# Tuning an antibody against ribosomal protein bS6

The target was bS6 from Chlamydiota, a protein of the small ribosomal subunit. The binding site spanned a helix, a strand and nearby loops, mixing aromatic and charged side chains.

Target sequence: MKKKTGQLYEGAYVFSVTLSEDARRKALEKVTSGITNYGGEVLKIHDQGRKKLAYTIRGAREGYYYFIYFTVAPEAIAELWREYHLNEDLLRFMTLKASAVKEVLEFATLPE

The binder was an antibody Fv with a heavy chain (HC) and a light chain (LC), each numbered sequentially. Residues labelled HC or LC are the antibody's, and all others are the target's.

Starting design: VH: EVQLLESGGGLVQPGGSLRLSCAASGFTFSDLDMNWVRQAPGKGLEWVSSITHRGRYTYYADSVKGRFTISRDNSKNTLYLQMNSLRAEDTAVYYCAGSLYNGALDVWGQGTTVTVSS VL: DIQMTQSPSSLSASVGDRVTITCRSSQRILLYLNWYQQKPGKAPKLLIFVASFLQSGVPSRFRGSGSETDFTLTISGLQPEDSATYYCQQTVNDIWTFGGGTKVEIK

Every structure and binding effect here is a model's informed guess, not a measurement. Each step modified the working design, the best so far, and was compared with it.

## Step 1: HC tyrosine 101 to tryptophan

For HC tyrosine 101 to tryptophan, the predicted call was far worse. This CDR-H3 tyrosine had rested against Trp81 and Phe93. With tryptophan, the model could not place the antibody reliably, perhaps because the larger ring did not fit.

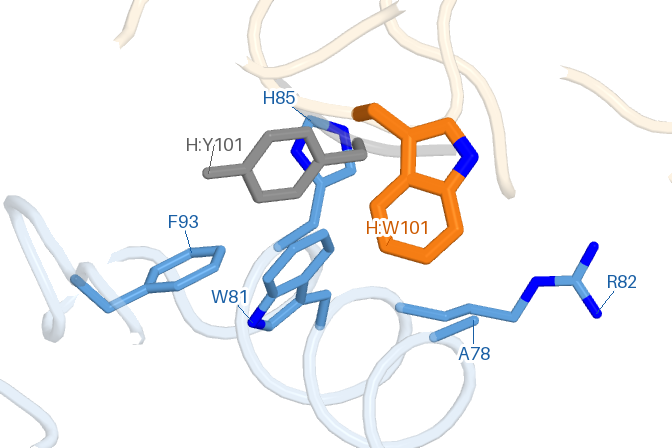
HC tyrosine 101 to tryptophan near Trp81 and Phe93, with the old side chain gray, the new one orange and target residues blue. Dashes in these pictures mark polar contacts in a single prediction; the discussion ignores those that don't recur across predictions.

## Step 2: LC tyrosine 32 to leucine and LC phenylalanine 49 to tryptophan

The takeaway for LC tyrosine 32 to leucine with LC phenylalanine 49 to tryptophan was that predicted binding deteriorated. In CDR-L1, leucine still touched Arg92 and Met94 but lacked tyrosine's hydrogen bond to Arg92. The framework tryptophan kept phenylalanine's contact with Trp81. HC hydrogen bonds to His85 and Leu86 also vanished, and neither substitution could be blamed alone.

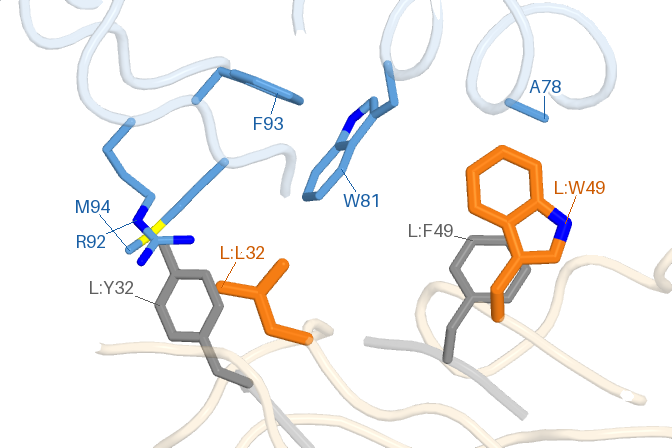
LC tyrosine 32 to leucine and LC phenylalanine 49 to tryptophan, with Trp81, Arg92 and Met94.

## Step 3: HC arginine 54 to valine

The verdict on HC arginine 54 to valine was essentially unchanged predicted binding. A CDR-H2 salt bridge to Glu88 gave way to a glancing contact. HC Arg56 also paired with Glu88, which may have cushioned the loss. The arginine stayed.

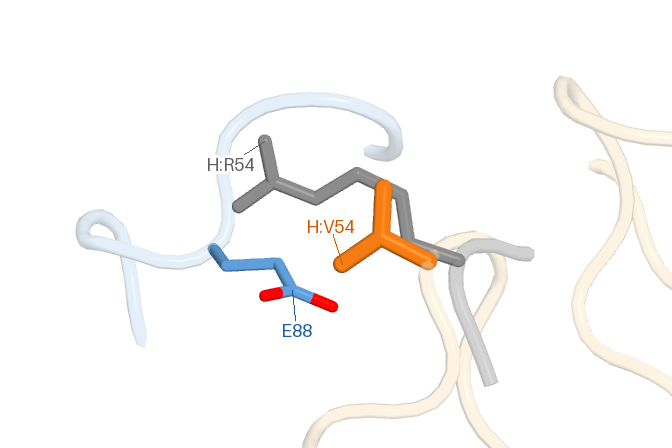
HC arginine 54 to valine beside Glu88.

## Step 4: HC aspartate 31 to glutamate and LC phenylalanine 53 to tyrosine

The model said HC aspartate 31 to glutamate with LC phenylalanine 53 to tyrosine strengthened the interface. The CDR-H1 glutamate kept the Leu86 contact and added a hydrogen bond from its own backbone to His85. The CDR-L2 tyrosine stayed against Trp81, while its hydroxyl reached the backbone of Thr95. Meanwhile, HC Asn102 replaced HC Tyr101 against Phe93. Either substitution might have driven the gain, and both entered the working design.

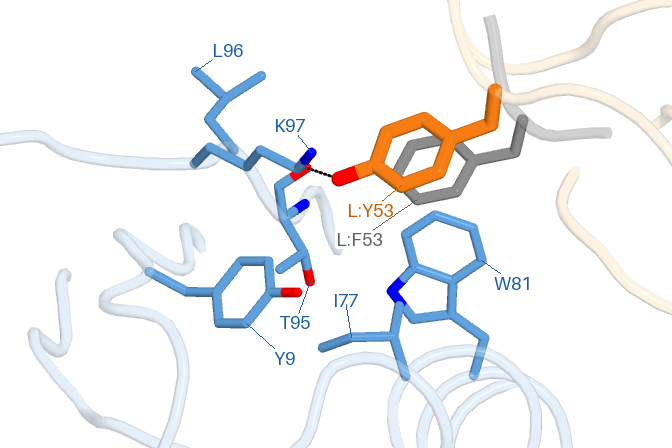
LC phenylalanine 53 to tyrosine, with Trp81, Thr95 and Leu96.

## Step 5: HC aspartate 33 to glutamine

Computationally, the antibody carrying HC aspartate 33 to glutamine bound less well than the working design. Both CDR-H1 side chains lay against His85, but glutamine is longer and uncharged. The backbone hydrogen bond from HC Glu31 to His85 disappeared, and a new one from HC Asn102 apparently did not compensate.

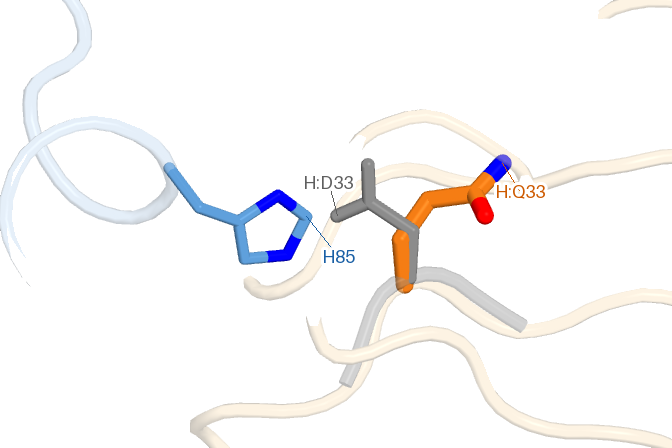
HC aspartate 33 to glutamine beside His85.

## Step 6: HC aspartate 33 to serine

Grafting HC aspartate 33 to serine onto the working design loosened its predicted grip. Serine scarcely reached His85, and the HC Glu31 hydrogen bond was lost again. With both longer and shorter neutral replacements faring worse, aspartate's charge may have mattered alongside its size.

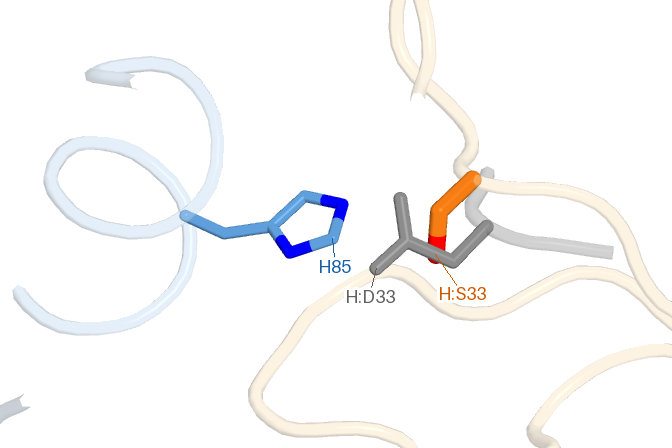
HC aspartate 33 to serine beside His85.

## Step 7: HC asparagine 102 to arginine

For HC asparagine 102 to arginine, the predicted call was no real difference. This CDR-H3 position traded contact with Phe93 for a positive charge near the similarly charged Arg58. HC Tyr101 returned to Phe93 and LC Tyr32 hydrogen-bonded to Arg92, possibly offsetting the repulsion. The substitution was not kept.

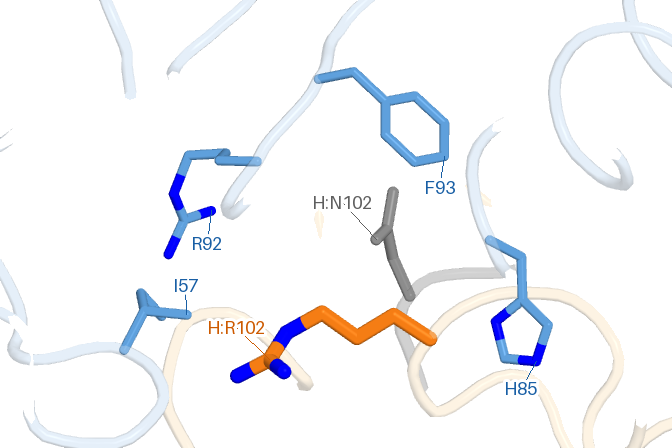
HC asparagine 102 to arginine, with Arg92 and Phe93.

## Step 8: HC leucine 100 to arginine

The takeaway for HC leucine 100 to arginine was that predicted binding held steady. The CDR-H3 leucine had only grazed Trp81, Arg82 and His85. Arginine lay against Arg82, where closer contact and repelling charges may have cancelled out. Leucine remained.

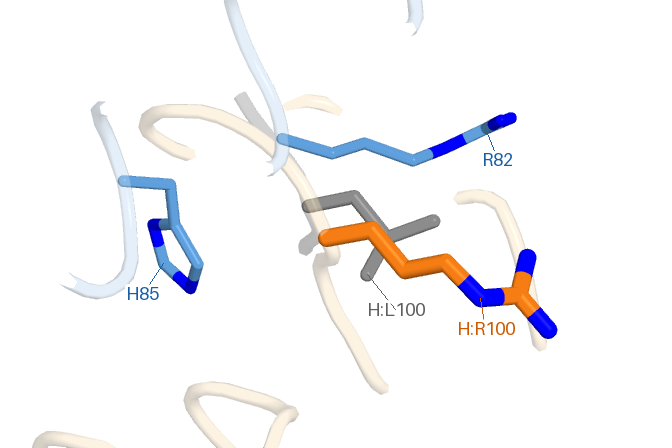
HC leucine 100 to arginine near Arg82 and His85.

## Step 9: HC tyrosine 57 to lysine

The verdict on HC tyrosine 57 to lysine was sharply reduced predicted binding. The CDR-H2 ring had lain against Arg58, whereas lysine hydrogen-bonded to that residue's backbone. LC Asp94 also gained a bond to the Gly59 backbone. Aromatic rings make good partners for arginine, and swapping one for a positive charge probably cost more than these bonds returned.

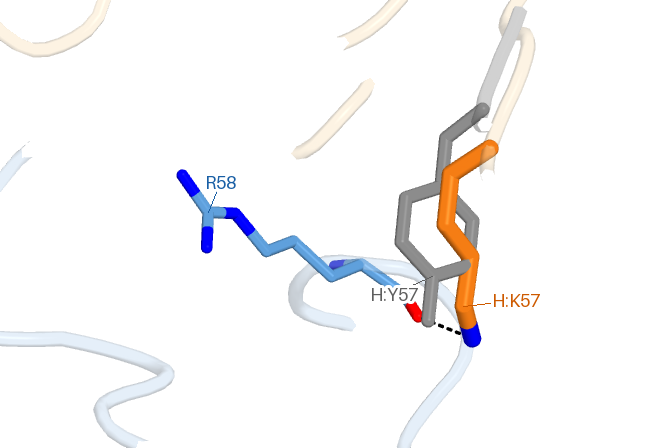
HC tyrosine 57 to lysine beside Arg58.

## Step 10: HC leucine 32 to tyrosine

The model said HC leucine 32 to tyrosine strengthened the interface. The CDR-H1 leucine had made no consistent target contact, tyrosine merely brushed His85, and HC Asn102 slipped off Phe93. These contacts did not explain the gain, but the tyrosine joined the working design.

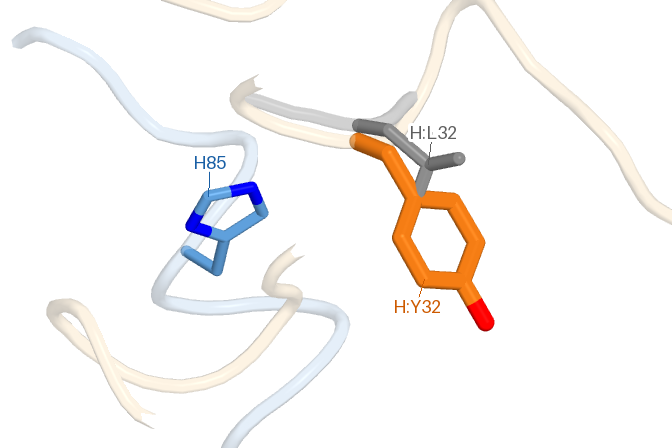
HC leucine 32 to tyrosine near His85.

## Step 11: HC histidine 53 to phenylalanine and HC tyrosine 101 to phenylalanine

Computationally, the antibody carrying HC histidine 53 to phenylalanine and HC tyrosine 101 to phenylalanine bound comparably to the working design. The new CDR-H2 ring met Leu86 and Glu88 as histidine had, while HC Phe101 kept Trp81 and added Phe93. LC Tyr32 gained a hydrogen bond to the Phe93 backbone as LC Tyr53 lost its bond to Thr95. The pair seemed tolerated but was not kept.

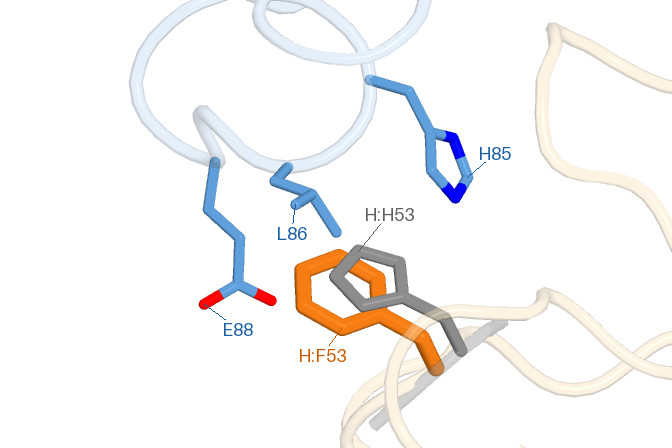
HC histidine 53 to phenylalanine, with His85, Leu86 and Glu88.

## Step 12: HC aspartate 33 to arginine

Grafting HC aspartate 33 to arginine onto the working design greatly loosened its predicted grip. Despite its length, arginine hardly touched His85, which aspartate had sat against. Reversing the charge and adding bulk hurt more than either neutral replacement, suggesting that this spot suited a short acid.

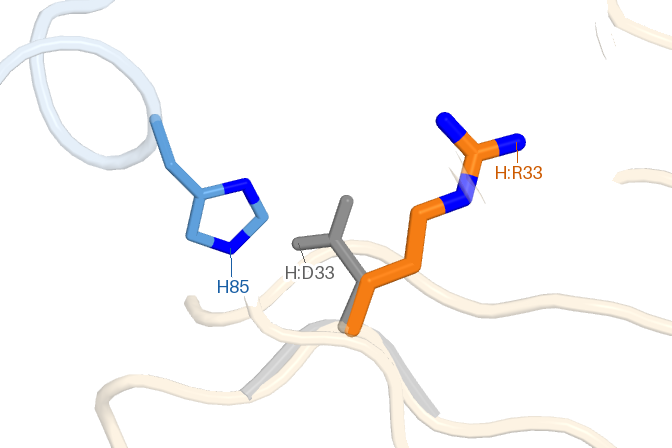
HC aspartate 33 to arginine near His85.

## Step 13: LC valine 50 to phenylalanine

For LC valine 50 to phenylalanine, the predicted call was about the same. The CDR-L2 valine had only skimmed Met94, while the ring reached Trp81 and Phe93. LC Tyr32 bonded to the Phe93 backbone but left Met94, and LC Tyr53 lost its Thr95 bond. Gains and losses seemed to balance, and valine stayed.

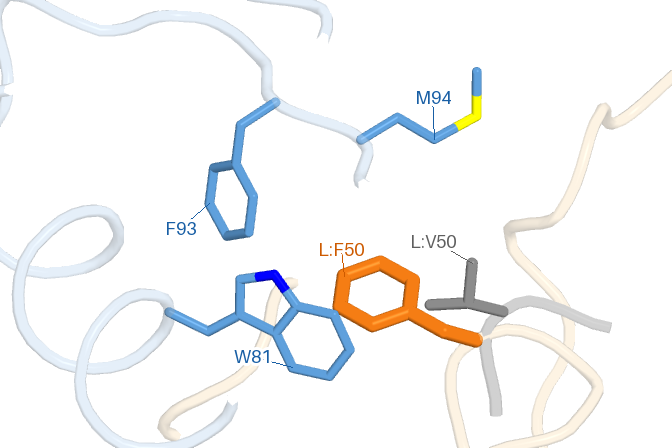
LC valine 50 to phenylalanine, with Trp81, Phe93 and Met94.

## Step 14: LC aspartate 94 to phenylalanine

The takeaway for LC aspartate 94 to phenylalanine was that predicted binding deteriorated severely. The CDR-L3 aspartate had touched Ile57 and hydrogen-bonded to the Arg58 backbone. With phenylalanine, no dependable arrangement of the complex emerged. A bulky ring unable to make that bond was probably a poor match for the loop.

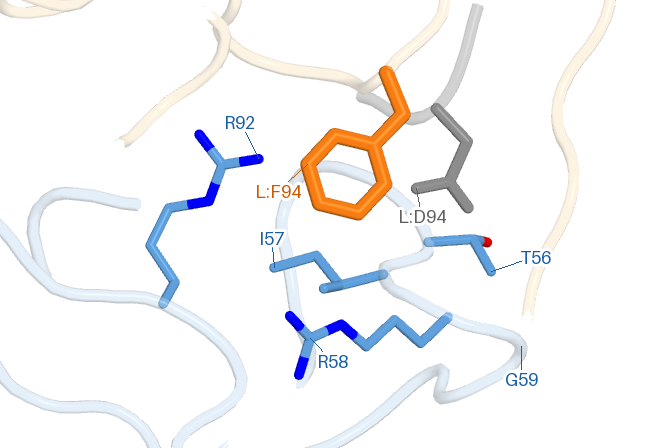
LC aspartate 94 to phenylalanine, with Ile57, Arg58 and Gly59.

## Step 15: HC leucine 100 to isoleucine

The verdict on HC leucine 100 to isoleucine was little change in predicted binding. Isoleucine settled against Arg82 and His85, which leucine had only grazed, and its backbone hydrogen-bonded to His85. As with arginine here, closer contact brought no clear benefit, so leucine remained.

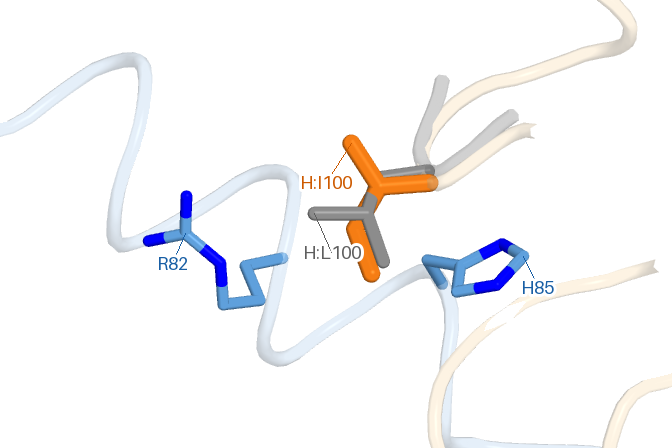
HC leucine 100 to isoleucine beside Arg82 and His85.

## Step 16: HC asparagine 102 to phenylalanine

The model said HC asparagine 102 to phenylalanine greatly strengthened the interface. Asparagine had by then only brushed Arg92, whereas phenylalanine nestled against Trp81, Phe93 and Met94. LC Tyr32 also gained a hydrogen bond to the Phe93 backbone. Arginine had not helped here, so the gain probably came from covering a hydrophobic patch rather than from size alone. The substitution was kept.

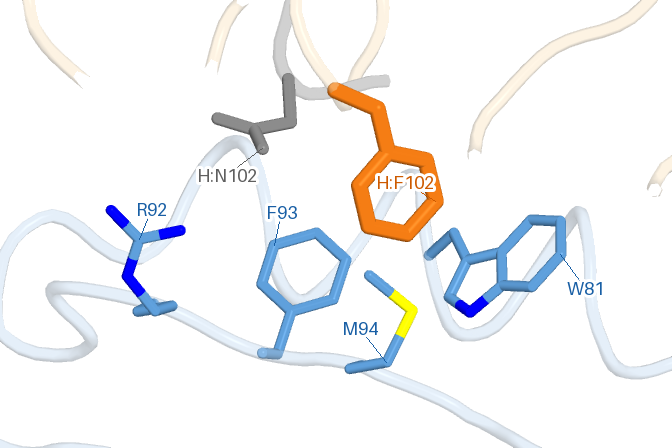
HC asparagine 102 to phenylalanine, with Trp81, Phe93 and Met94.

## The final design

The best design overall carried HC Glu31, HC Tyr32, HC Phe102 and LC Tyr53. It was predicted to bind far better than the starting antibody, with a confidently modelled interface.

Final design: VH: EVQLLESGGGLVQPGGSLRLSCAASGFTFSEYDMNWVRQAPGKGLEWVSSITHRGRYTYYADSVKGRFTISRDNSKNTLYLQMNSLRAEDTAVYYCAGSLYFGALDVWGQGTTVTVSS VL: DIQMTQSPSSLSASVGDRVTITCRSSQRILLYLNWYQQKPGKAPKLLIFVASYLQSGVPSRFRGSGSETDFTLTISGLQPEDSATYYCQQTVNDIWTFGGGTKVEIK

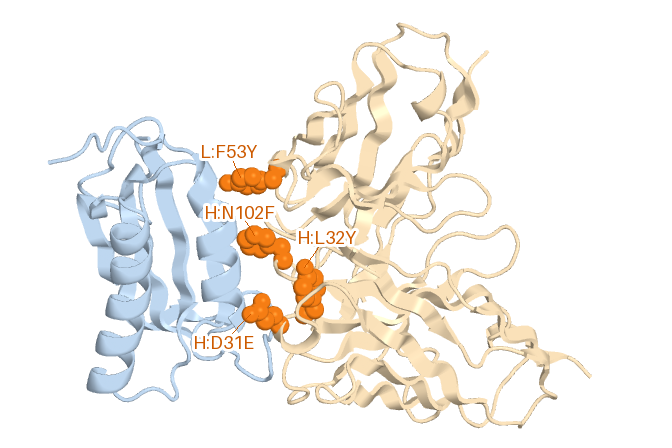
The final complex, with the target pale blue, the antibody pale orange and side chains that differ from the start shown as orange spheres.

## What bS6 wants from a binder

The predictions favored aromatic cover for Trp81, Phe93 and Met94, most clearly phenylalanine at HC 102, supported by a tyrosine-sized ring at HC 101. They also favored tyrosines with hydrogen-bonding hydroxyls at LC 32 and LC 53, although both were tested only in paired substitutions.

Near His85 and Leu86, the preferred set was aspartate at HC 33, tyrosine at HC 32 and, less certainly, glutamate at HC 31. The Arg58 loop was best matched by tyrosine at HC 57 and aspartate at LC 94. CDR-H2 arginines complemented Glu88, though the one at HC 54 appeared dispensable, and HC 100 and LC 50 tolerated the changes tried.

The predictions argued against tryptophan at HC 101, lysine at HC 57, phenylalanine at LC 94 and replacing the acid at HC 33, especially with a positive charge.